Side-chain edits in a nanobody against a putative enoyl-CoA hydratase

The target is putative enoyl-CoA hydratase 1 from Pseudomonadota: MSTVIPKDKLADFIGVELEPTEWFKIDQARIHAFADCTLDHQFIHVDPRAASQTPLGSTVAHGFLSLSLLSHFAEQMGVSIEGTHMAMNYGLDRVRFISPVKVNSRVRVVATVLDILEKSSGQYLVTLQMTMEIEGESKPALIAEWLIMQFV

The starting nanobody, numbered sequentially along its chain, is: QVQLAESGGGLVQAGGSLRLSCAASGRTGKLPNAGWFRQAPGKERDFVAGIRRKGGSTYYADSVKGRFTITRDNYKNTLYLQMDSLKPEDTAVYYCKGIVEDDNGDRVRLVWGQGTLVTVSS

A model of the two together, with the target as the first chain:
């Protein structure tokens, strides 16, 4: 479900928490595909037998796999300023990897609007704090401050 | 848990001045954004003034530019609104708003104060 922010209410939306996304399961096949794509085949990601011998007890997703999935979750959260016709990733200000995501865990994202800044006429920088939650765990997988340029 | 408390409201004649304070209590990690809003009787809550999370620049509603000044004292965890050249249409309950981090810094949340009444008589 998308949220449309009226142009005269931009300041009102600073601090608003968006609806959480649906849960998404990260399975071993996805982890292997990411390892192949990024050439990161460390045994903790790709070797279930060896990984089971570690304190982790299973393979885990790459931190960057979890981060990369934010693009997928962003589609579900859909936040835009009234009249936006194009949006572009502008960057990330802060990313912290907090907890490992074990294979077959489900994750979702909760986002909060941190700021909306008019950079120039018709160009708005929207900053979201994205928290990736792991089903059944109190600590998140990661947090990220996502910057999105929206063109009105 | 962070709480915000406004003070400094009262009755003032048109053309006068007031200074509102918003004290933050409890553990107040970073305050990414802070600002003032107001609500006149029978009206929606309107934005008044804010301080941005990065760089600390200030921004104002058109109706108060040049008359109101927002400042923040990070040492005292206090937000101020200096209101000069007050007009009867400035009469409202004034609220401060902040975005605060939780104890672990893993989430942010919105916090509002309880409000302070400003009445401007002609």
């Amino acid at each position: 479900m998308s949220t449309v922010i009226p142009k005269d209410k931009l300041a009102d939306f600073i601090g608003v928490e968006l609806e959480p996304t649906e849960w998404f399961k990260i399975d071993q096949a996805r982890i292997h595909a990411f390892a192949d794509c990024t050439l990161d085949h460390q045994f903790i990601h790709v070797d279930p037998r060896a990984a089971s011998q570690t304190p982790l007890g299973s393979t885990v997703a790459h931190g960057f796999l979890s981060l990369s999935l934010l693009s997928h979750f962003a589609e579900q959260m859909g936040v835009s300023i009234e009249g936006t016709h194009m949006a572009m990733n502008y960057g990330l200000d802060r990313v912290r990897f907090i907890s490992p995501v074990k294979v077959n865990s489900r994750v979702r994202v909760v986002a909060t609007v941190l700021d909306i800044l008019e950079k120039s006429s018709g160009q708005y920088l929207v900053t979201l704090q994205m928290t990736m939650e792991i089903e059944g765990e109190s600590k998140p997988a990661l947090i990220a401050e996502w910057l999105i340029m929206q063109f009105v | 848990q962070v709480q915000l408390a406004e003070s400094g409201g009262g009755l003032v004649q048109a053309g006068g001045s007031l200074r509102l304070s918003c004290a933050a209590s409890g553990r107040t990690g970073k305050l990414p954004n802070a600002g003032w809003f107001r609500q006149a009787p029978g009206k929606e809550r309107d934005f008044v003034a804010g301080i941005r999370r990065k760089g600390g620049s200030t921004y104002y509603a058109d109706s108060v530019k040049g008359r109101f000044t927002i400042t923040r004292d990070n040492y005292k965890n206090t937000l101020y609104l200096q209101m000069d050249s007050l007009k009867p249409e400035d009469t409202a309950v004034y609220y401060c708003k902040g975005i605060v981090e939780d104890d672990n810094g893993d989430r942010v949340r919105l916090v509002w104060g309880q409000g302070t009444l400003v009445t401007v008589s002609s």

Every structure and outcome here comes from a computed prediction of the interface, and none is measured.

1. P32R gives a predicted gain. The binder's proline in CDR1 has no stable contact with the target, whereas arginine forms a salt bridge with target Glu145, which binder Arg53 gives up. The new pairing probably outweighs the cost of lying near the target's positively charged Arg94. This variant becomes the template, the design on which further edits are made.

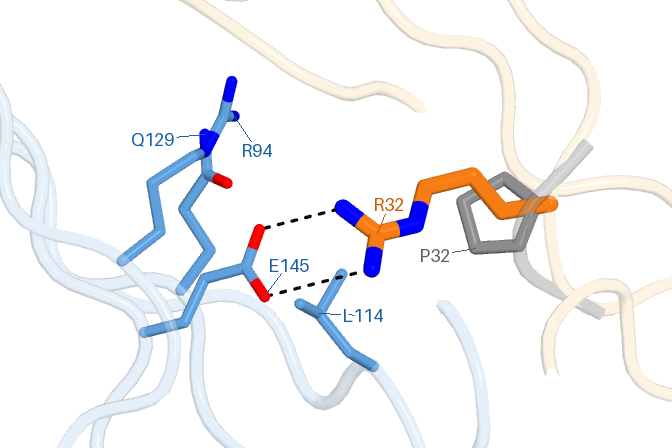
P32R is shown with target Arg94, Leu114, Gln129 and Glu145, with the old side chain gray, the new one orange and the target's residues blue. Only one of the repeated predictions is pictured each time, with dashes for its possible hydrogen bonds; some don't hold up in repeat predictions, and the text doesn't count them.

2. L110A makes the modelled interaction much weaker. In the template's CDR3, Leu110 rests against target Gly15, which alanine hardly reaches. Glycine has no side chain to meet the binder halfway, so covering it probably takes a larger residue. The template keeps leucine.

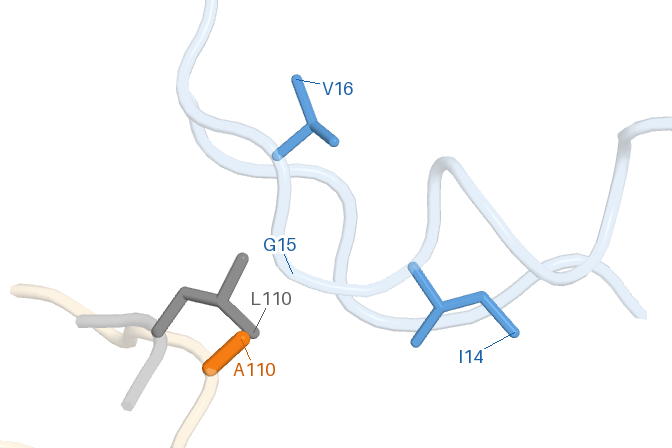
L110A is shown beside target Ile14, Gly15 and Val16.

3. With N104Q + L110I, predicted affinity decreases sharply. Isoleucine still covers target Gly15, but binder residue 104, also in CDR3, loses its backbone hydrogen bond to target Arg96. Even conservative edits can shift a loop, and either could be responsible here.

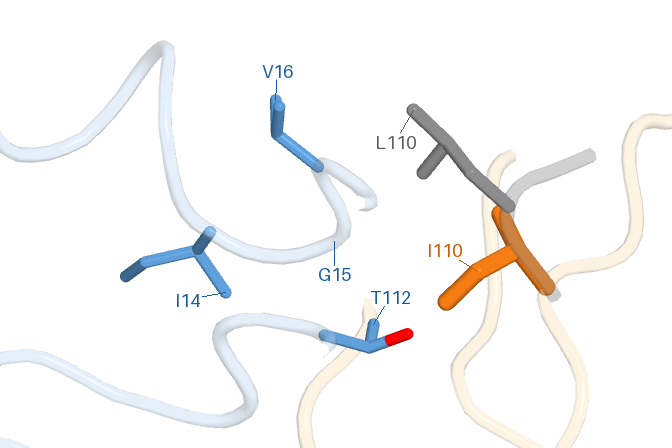
L110I appears with target Ile14, Gly15, Val16 and Thr112.

4. N33Q + R107M brings a large predicted loss. In CDR1, glutamine retains asparagine's contacts with target Ile14 and Asp115. In CDR3, methionine lies against target Ile143, giving up arginine's salt bridge to target Glu133 and hydrogen bond to the backbone of target Ser138. The missing charge is a plausible cause, though it is not tested alone.

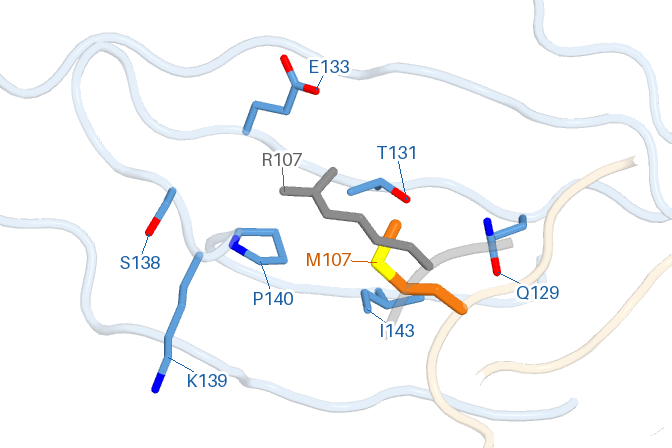
R107M is drawn among target residues including Glu133, Ser138 and Ile143.

5. N104I + L110Q is predicted to impair binding. Binder residue 104 again loses its backbone bond to target Arg96, while Gln110 stays against target Gly15. The loss is smaller than with N104Q + L110I, a difference the contacts do not clearly explain.

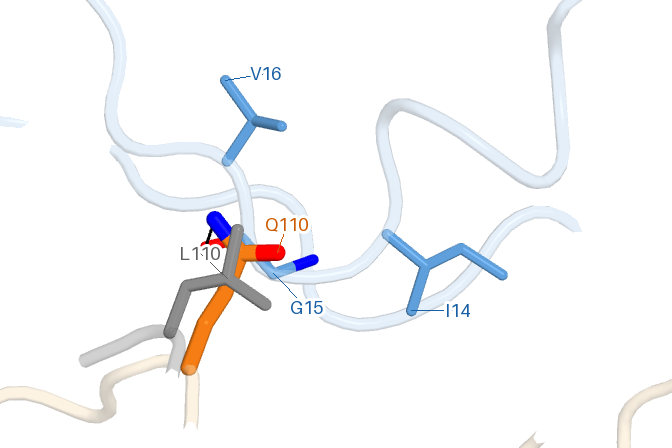
L110Q is shown with target Ile14, Gly15 and Val16.

6. For N33D + I99W, the predicted effect is strongly negative, and the binder cannot be placed reliably. In the template, Asn33 hydrogen-bonds to target Asp115, and CDR3's Ile99 fits against target Ile14, Gly15 and Leu114. Aspartate may repel the target's acid, and tryptophan may be too bulky for the patch.

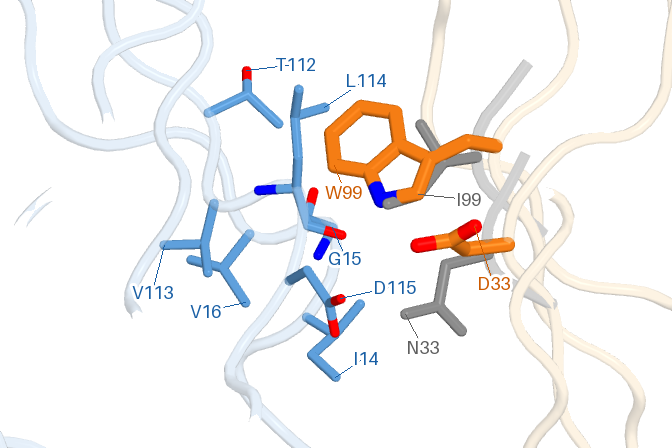
N33D + I99W is laid onto the template's pose near target Ile14, Gly15, Leu114 and Asp115.

7. R32I + L110I greatly weakens the modelled interaction and leaves the binder's position uncertain. Isoleucine cannot reproduce the salt bridge from binder Arg32 to target Glu145. However, L110I, over target Gly15, also appears in variant 3, so the lost charge need not be the whole cause.

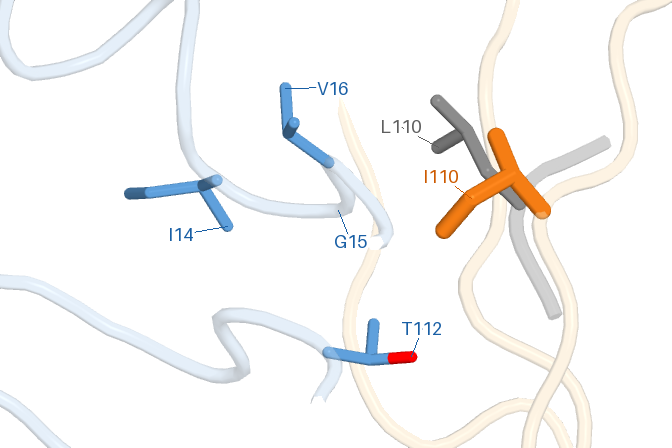
L110I is drawn near target Ile14, Gly15, Val16 and Thr112.

8. Predicted affinity falls steeply with R52H + K97N. In CDR2, histidine still hydrogen-bonds to target Asp115, but lacks arginine's salt bridge to it and bond to the backbone of target Ile116. In CDR3, Lys97 donates hydrogen bonds to the backbone of target Ala11, Asp12 and Ile14, whereas asparagine makes no lasting contact. Both replacements probably lack the necessary reach or charge.

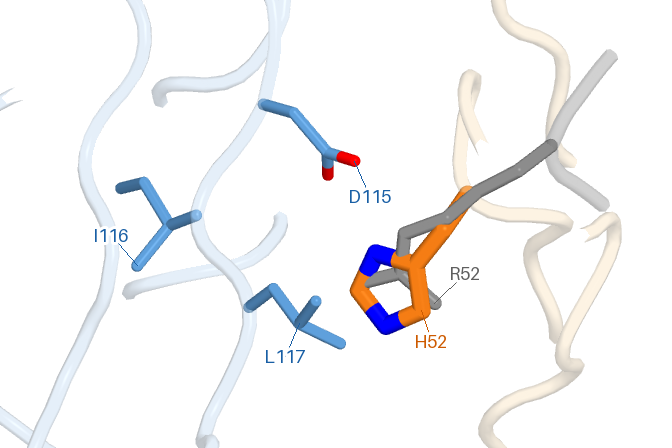
R52H appears beside target Asp115, Ile116 and Leu117.

9. I99F + V108T produces a large predicted loss. Phenylalanine touches the same target residues as binder Ile99. Threonine gains a backbone hydrogen bond to target Gln129 but loses valine's packing against target Thr112, Leu114 and Gln129. Swapping a methyl group for a hydroxyl may suit this partly nonpolar surface poorly, although phenylalanine's bulk could also matter.

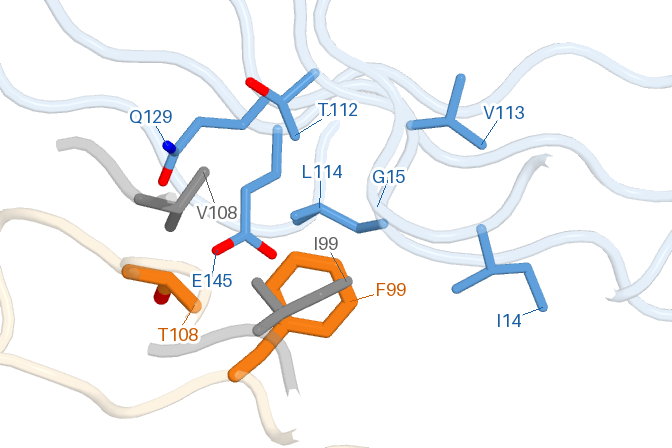
I99F + V108T is shown with target residues including Ile14, Gly15, Thr112, Leu114 and Gln129.

10. N33Q + L110K is predicted to impair binding severely. Binder Gln33 bonds to the backbone of target Leu114, replacing asparagine's contacts with target Ile14 and Asp115. Lysine still covers target Gly15, but puts a charge where leucine offers only hydrocarbon. Either change might be costly.

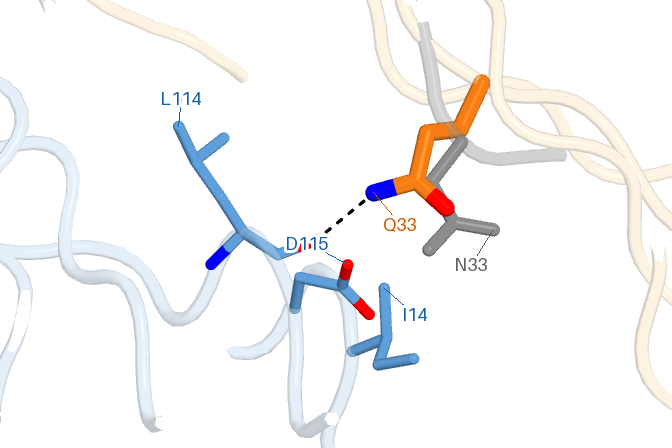
N33Q is drawn with target Ile14, Leu114 and Asp115.

11. With N33M + K54L, the modelled interaction gets far weaker. Methionine touches target Ile14 and Asp115 without asparagine's hydrogen bond, and leucine in CDR2 removes lysine's salt bridge to target Asp93. Together they suggest that these target acids favor polar partners.

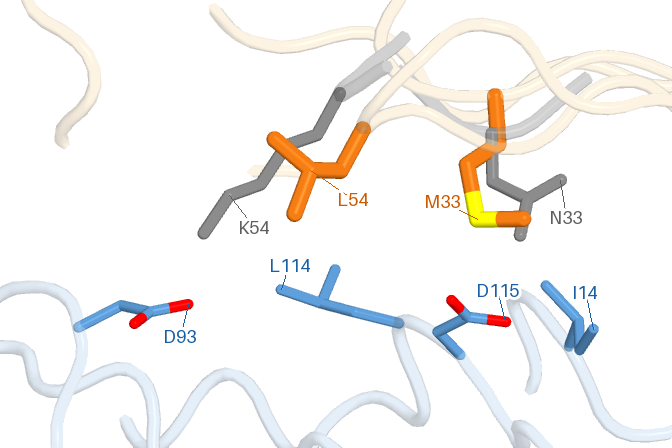
N33M + K54L appears with target Ile14, Asp93, Leu114 and Asp115.

12. R52K + R107S has a strongly negative predicted effect, with no dependable placement of the binder. The template's Arg52 and Arg107 pair with target Asp115 and Glu133, respectively, and each also bonds to the target's backbone. Lysine keeps the charge but lacks arginine's broad, hydrogen-bonding tip, and serine has neither, so both anchors may suffer.

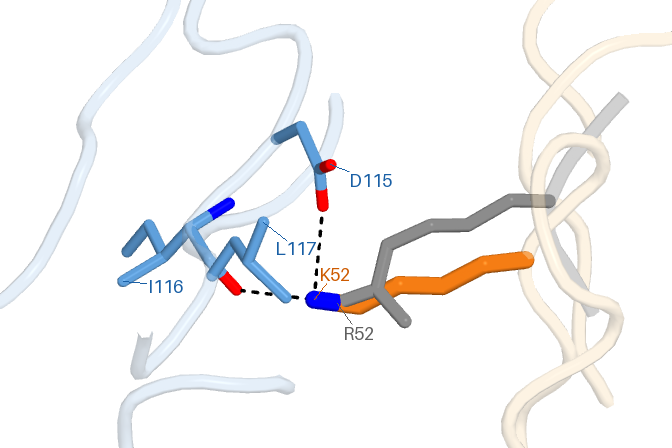
R52K is shown near target Asp115, Ile116 and Leu117.

13. I99G + N104F lowers predicted affinity greatly. Glycine removes the side chain that meets target Ile14, Gly15 and Leu114, and may also loosen CDR3. Phenylalanine finds no stable contact to replace the backbone bond to target Arg96. The salt bridge from binder Arg107 to target Glu133 disappears too, suggesting a wider disturbance of the loop.

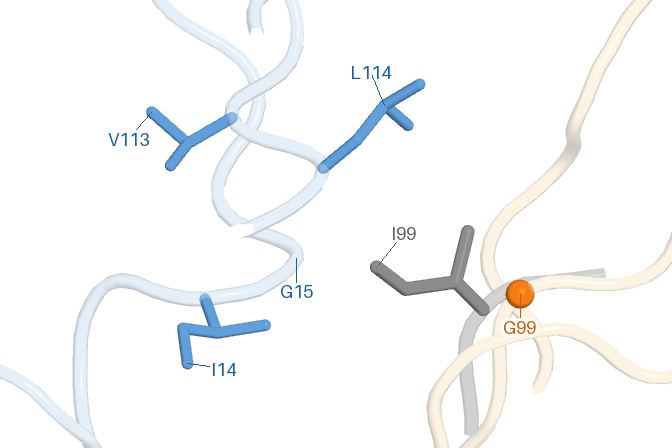
I99G is drawn beside target Ile14, Gly15, Val113 and Leu114.

14. G105K + L110F leads to a large predicted loss and an unreliable model of the complex. In the template, Gly105 makes a backbone hydrogen bond to target Arg94, so lysine could bring like charges together. Phenylalanine might also fit over target Gly15 less well than leucine. Neither explanation can be checked without a dependable structure.

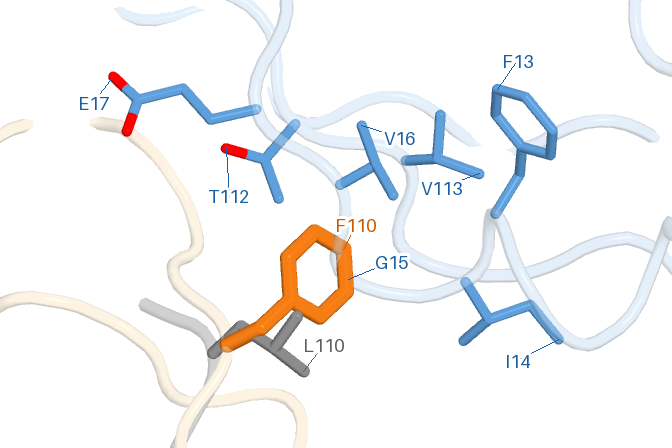
L110F is laid onto the template's pose near target residues including Ile14, Gly15 and Val16.

15. R32Y makes the modelled interaction weaker. Tyrosine hydrogen-bonds to target Arg94 and Glu145 and leans on target Leu114, but cannot form arginine's salt bridge. Since arginine outperforms both proline and tyrosine, charge pairing with target Glu145 appears more valuable than these extra contacts. Arg32 stays in the template.

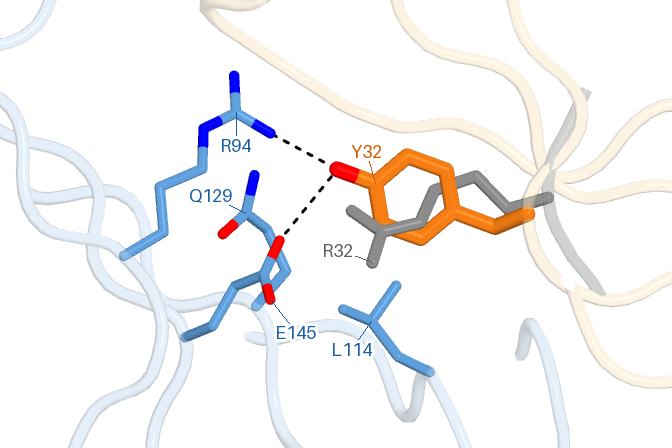
R32Y appears with target Arg94, Leu114, Gln129 and Glu145.

16. R52S + D106Q is predicted to impair binding greatly. Serine only grazes target Asp115, arginine's salt-bridge partner. In CDR3, glutamine keeps aspartate's contact with target Ile98 but loses its salt bridge to target Arg96. Both edits remove a charge pair, and their shares of the loss are unknown.

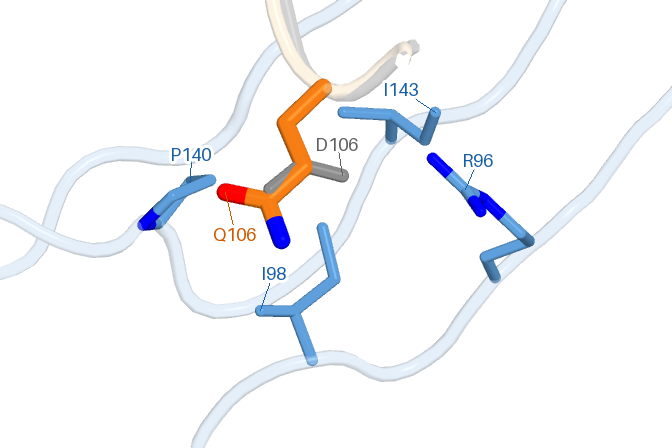
D106Q is shown with target Arg96, Ile98, Pro140 and Ile143.

17. With K97H, predicted affinity decreases sharply, and the binder has no trustworthy position. This single edit isolates the importance of binder Lys97. Histidine is shorter and mostly neutral, so it probably cannot replace lysine's bonds to the backbone of target Ala11, Asp12 and Ile14.

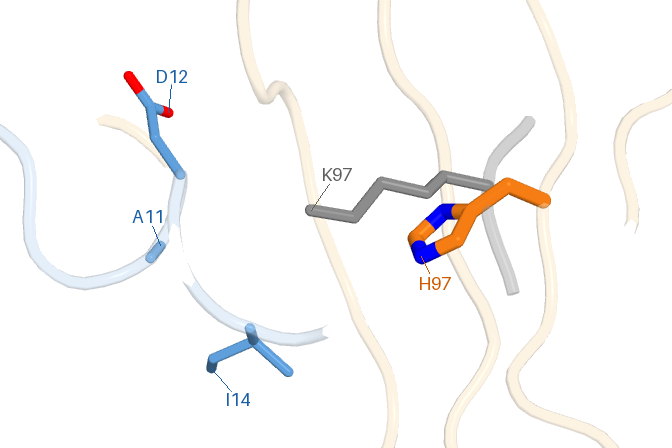
K97H is drawn near target Ala11, Asp12 and Ile14.

18. With G29F + G105T, predicted affinity increases. Binder residue 29 in CDR1 has no stable target contact before or after. Threonine loses glycine's backbone bond to target Arg94 and only brushes target Ile143. Nearby, binder Asp106 and Val108 gain backbone hydrogen bonds to target Gln129, and binder Arg107 settles against target Thr131, while binder Asn104 loses its bond to target Arg96. A reseated CDR3 may explain the gain, but neither edit can be credited alone. Both enter the template.

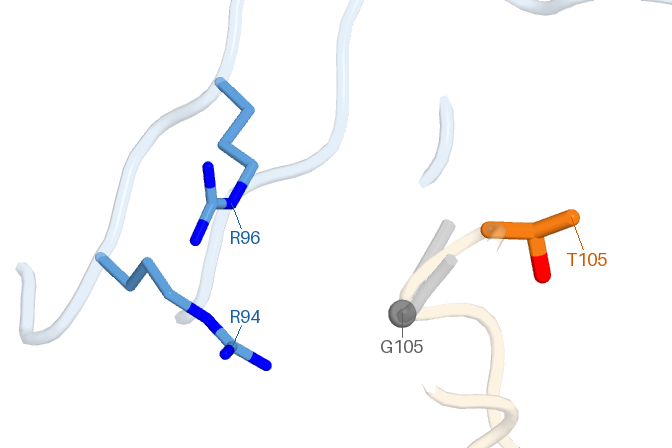
G105T is shown beside target Arg94 and Arg96.

The best design overall carries G29F + P32R + G105T. Its interface is confidently modelled, and it shows a large predicted gain over the start. Its sequence is: QVQLAESGGGLVQAGGSLRLSCAASGRTFKLRNAGWFRQAPGKERDFVAGIRRKGGSTYYADSVKGRFTITRDNYKNTLYLQMDSLKPEDTAVYYCKGIVEDDNTDRVRLVWGQGTLVTVSS

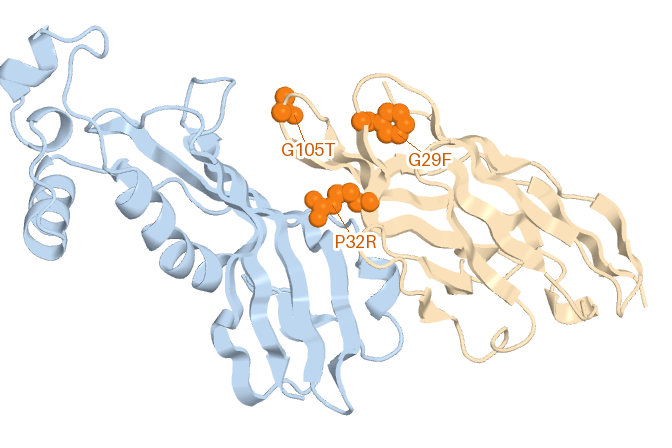
The whole final complex shows the target in pale blue and the binder in pale orange, with the side chains of G29F + P32R + G105T as orange spheres.

Against this target, the predictions favor long, positively charged side chains placed at acidic groups and backbone oxygens. Single edits make the clearest case for binder Arg32 at target Glu145 and binder Lys97 at the backbone of target Ala11 and Ile14. Paired edits suggest also keeping binder Arg52 and Asn33 at target Asp115, binder Arg107 at target Glu133, and the binder's negatively charged Asp106 at target Arg96.

For packing, the predictions favor medium-sized aliphatic residues: binder Leu110 over target Gly15 and, less certainly, binder Ile99 and Val108 around target Leu114. They favor the binder's Phe29 and Thr105 as a pair, with the CDR3 backbone bonded to target Gln129. They disfavor removing the anchoring charges and shrinking, enlarging or adding polarity to the packing residues, although much of that evidence comes from paired edits. Even a similar side chain that touches the same target residues should not be assumed to preserve predicted affinity.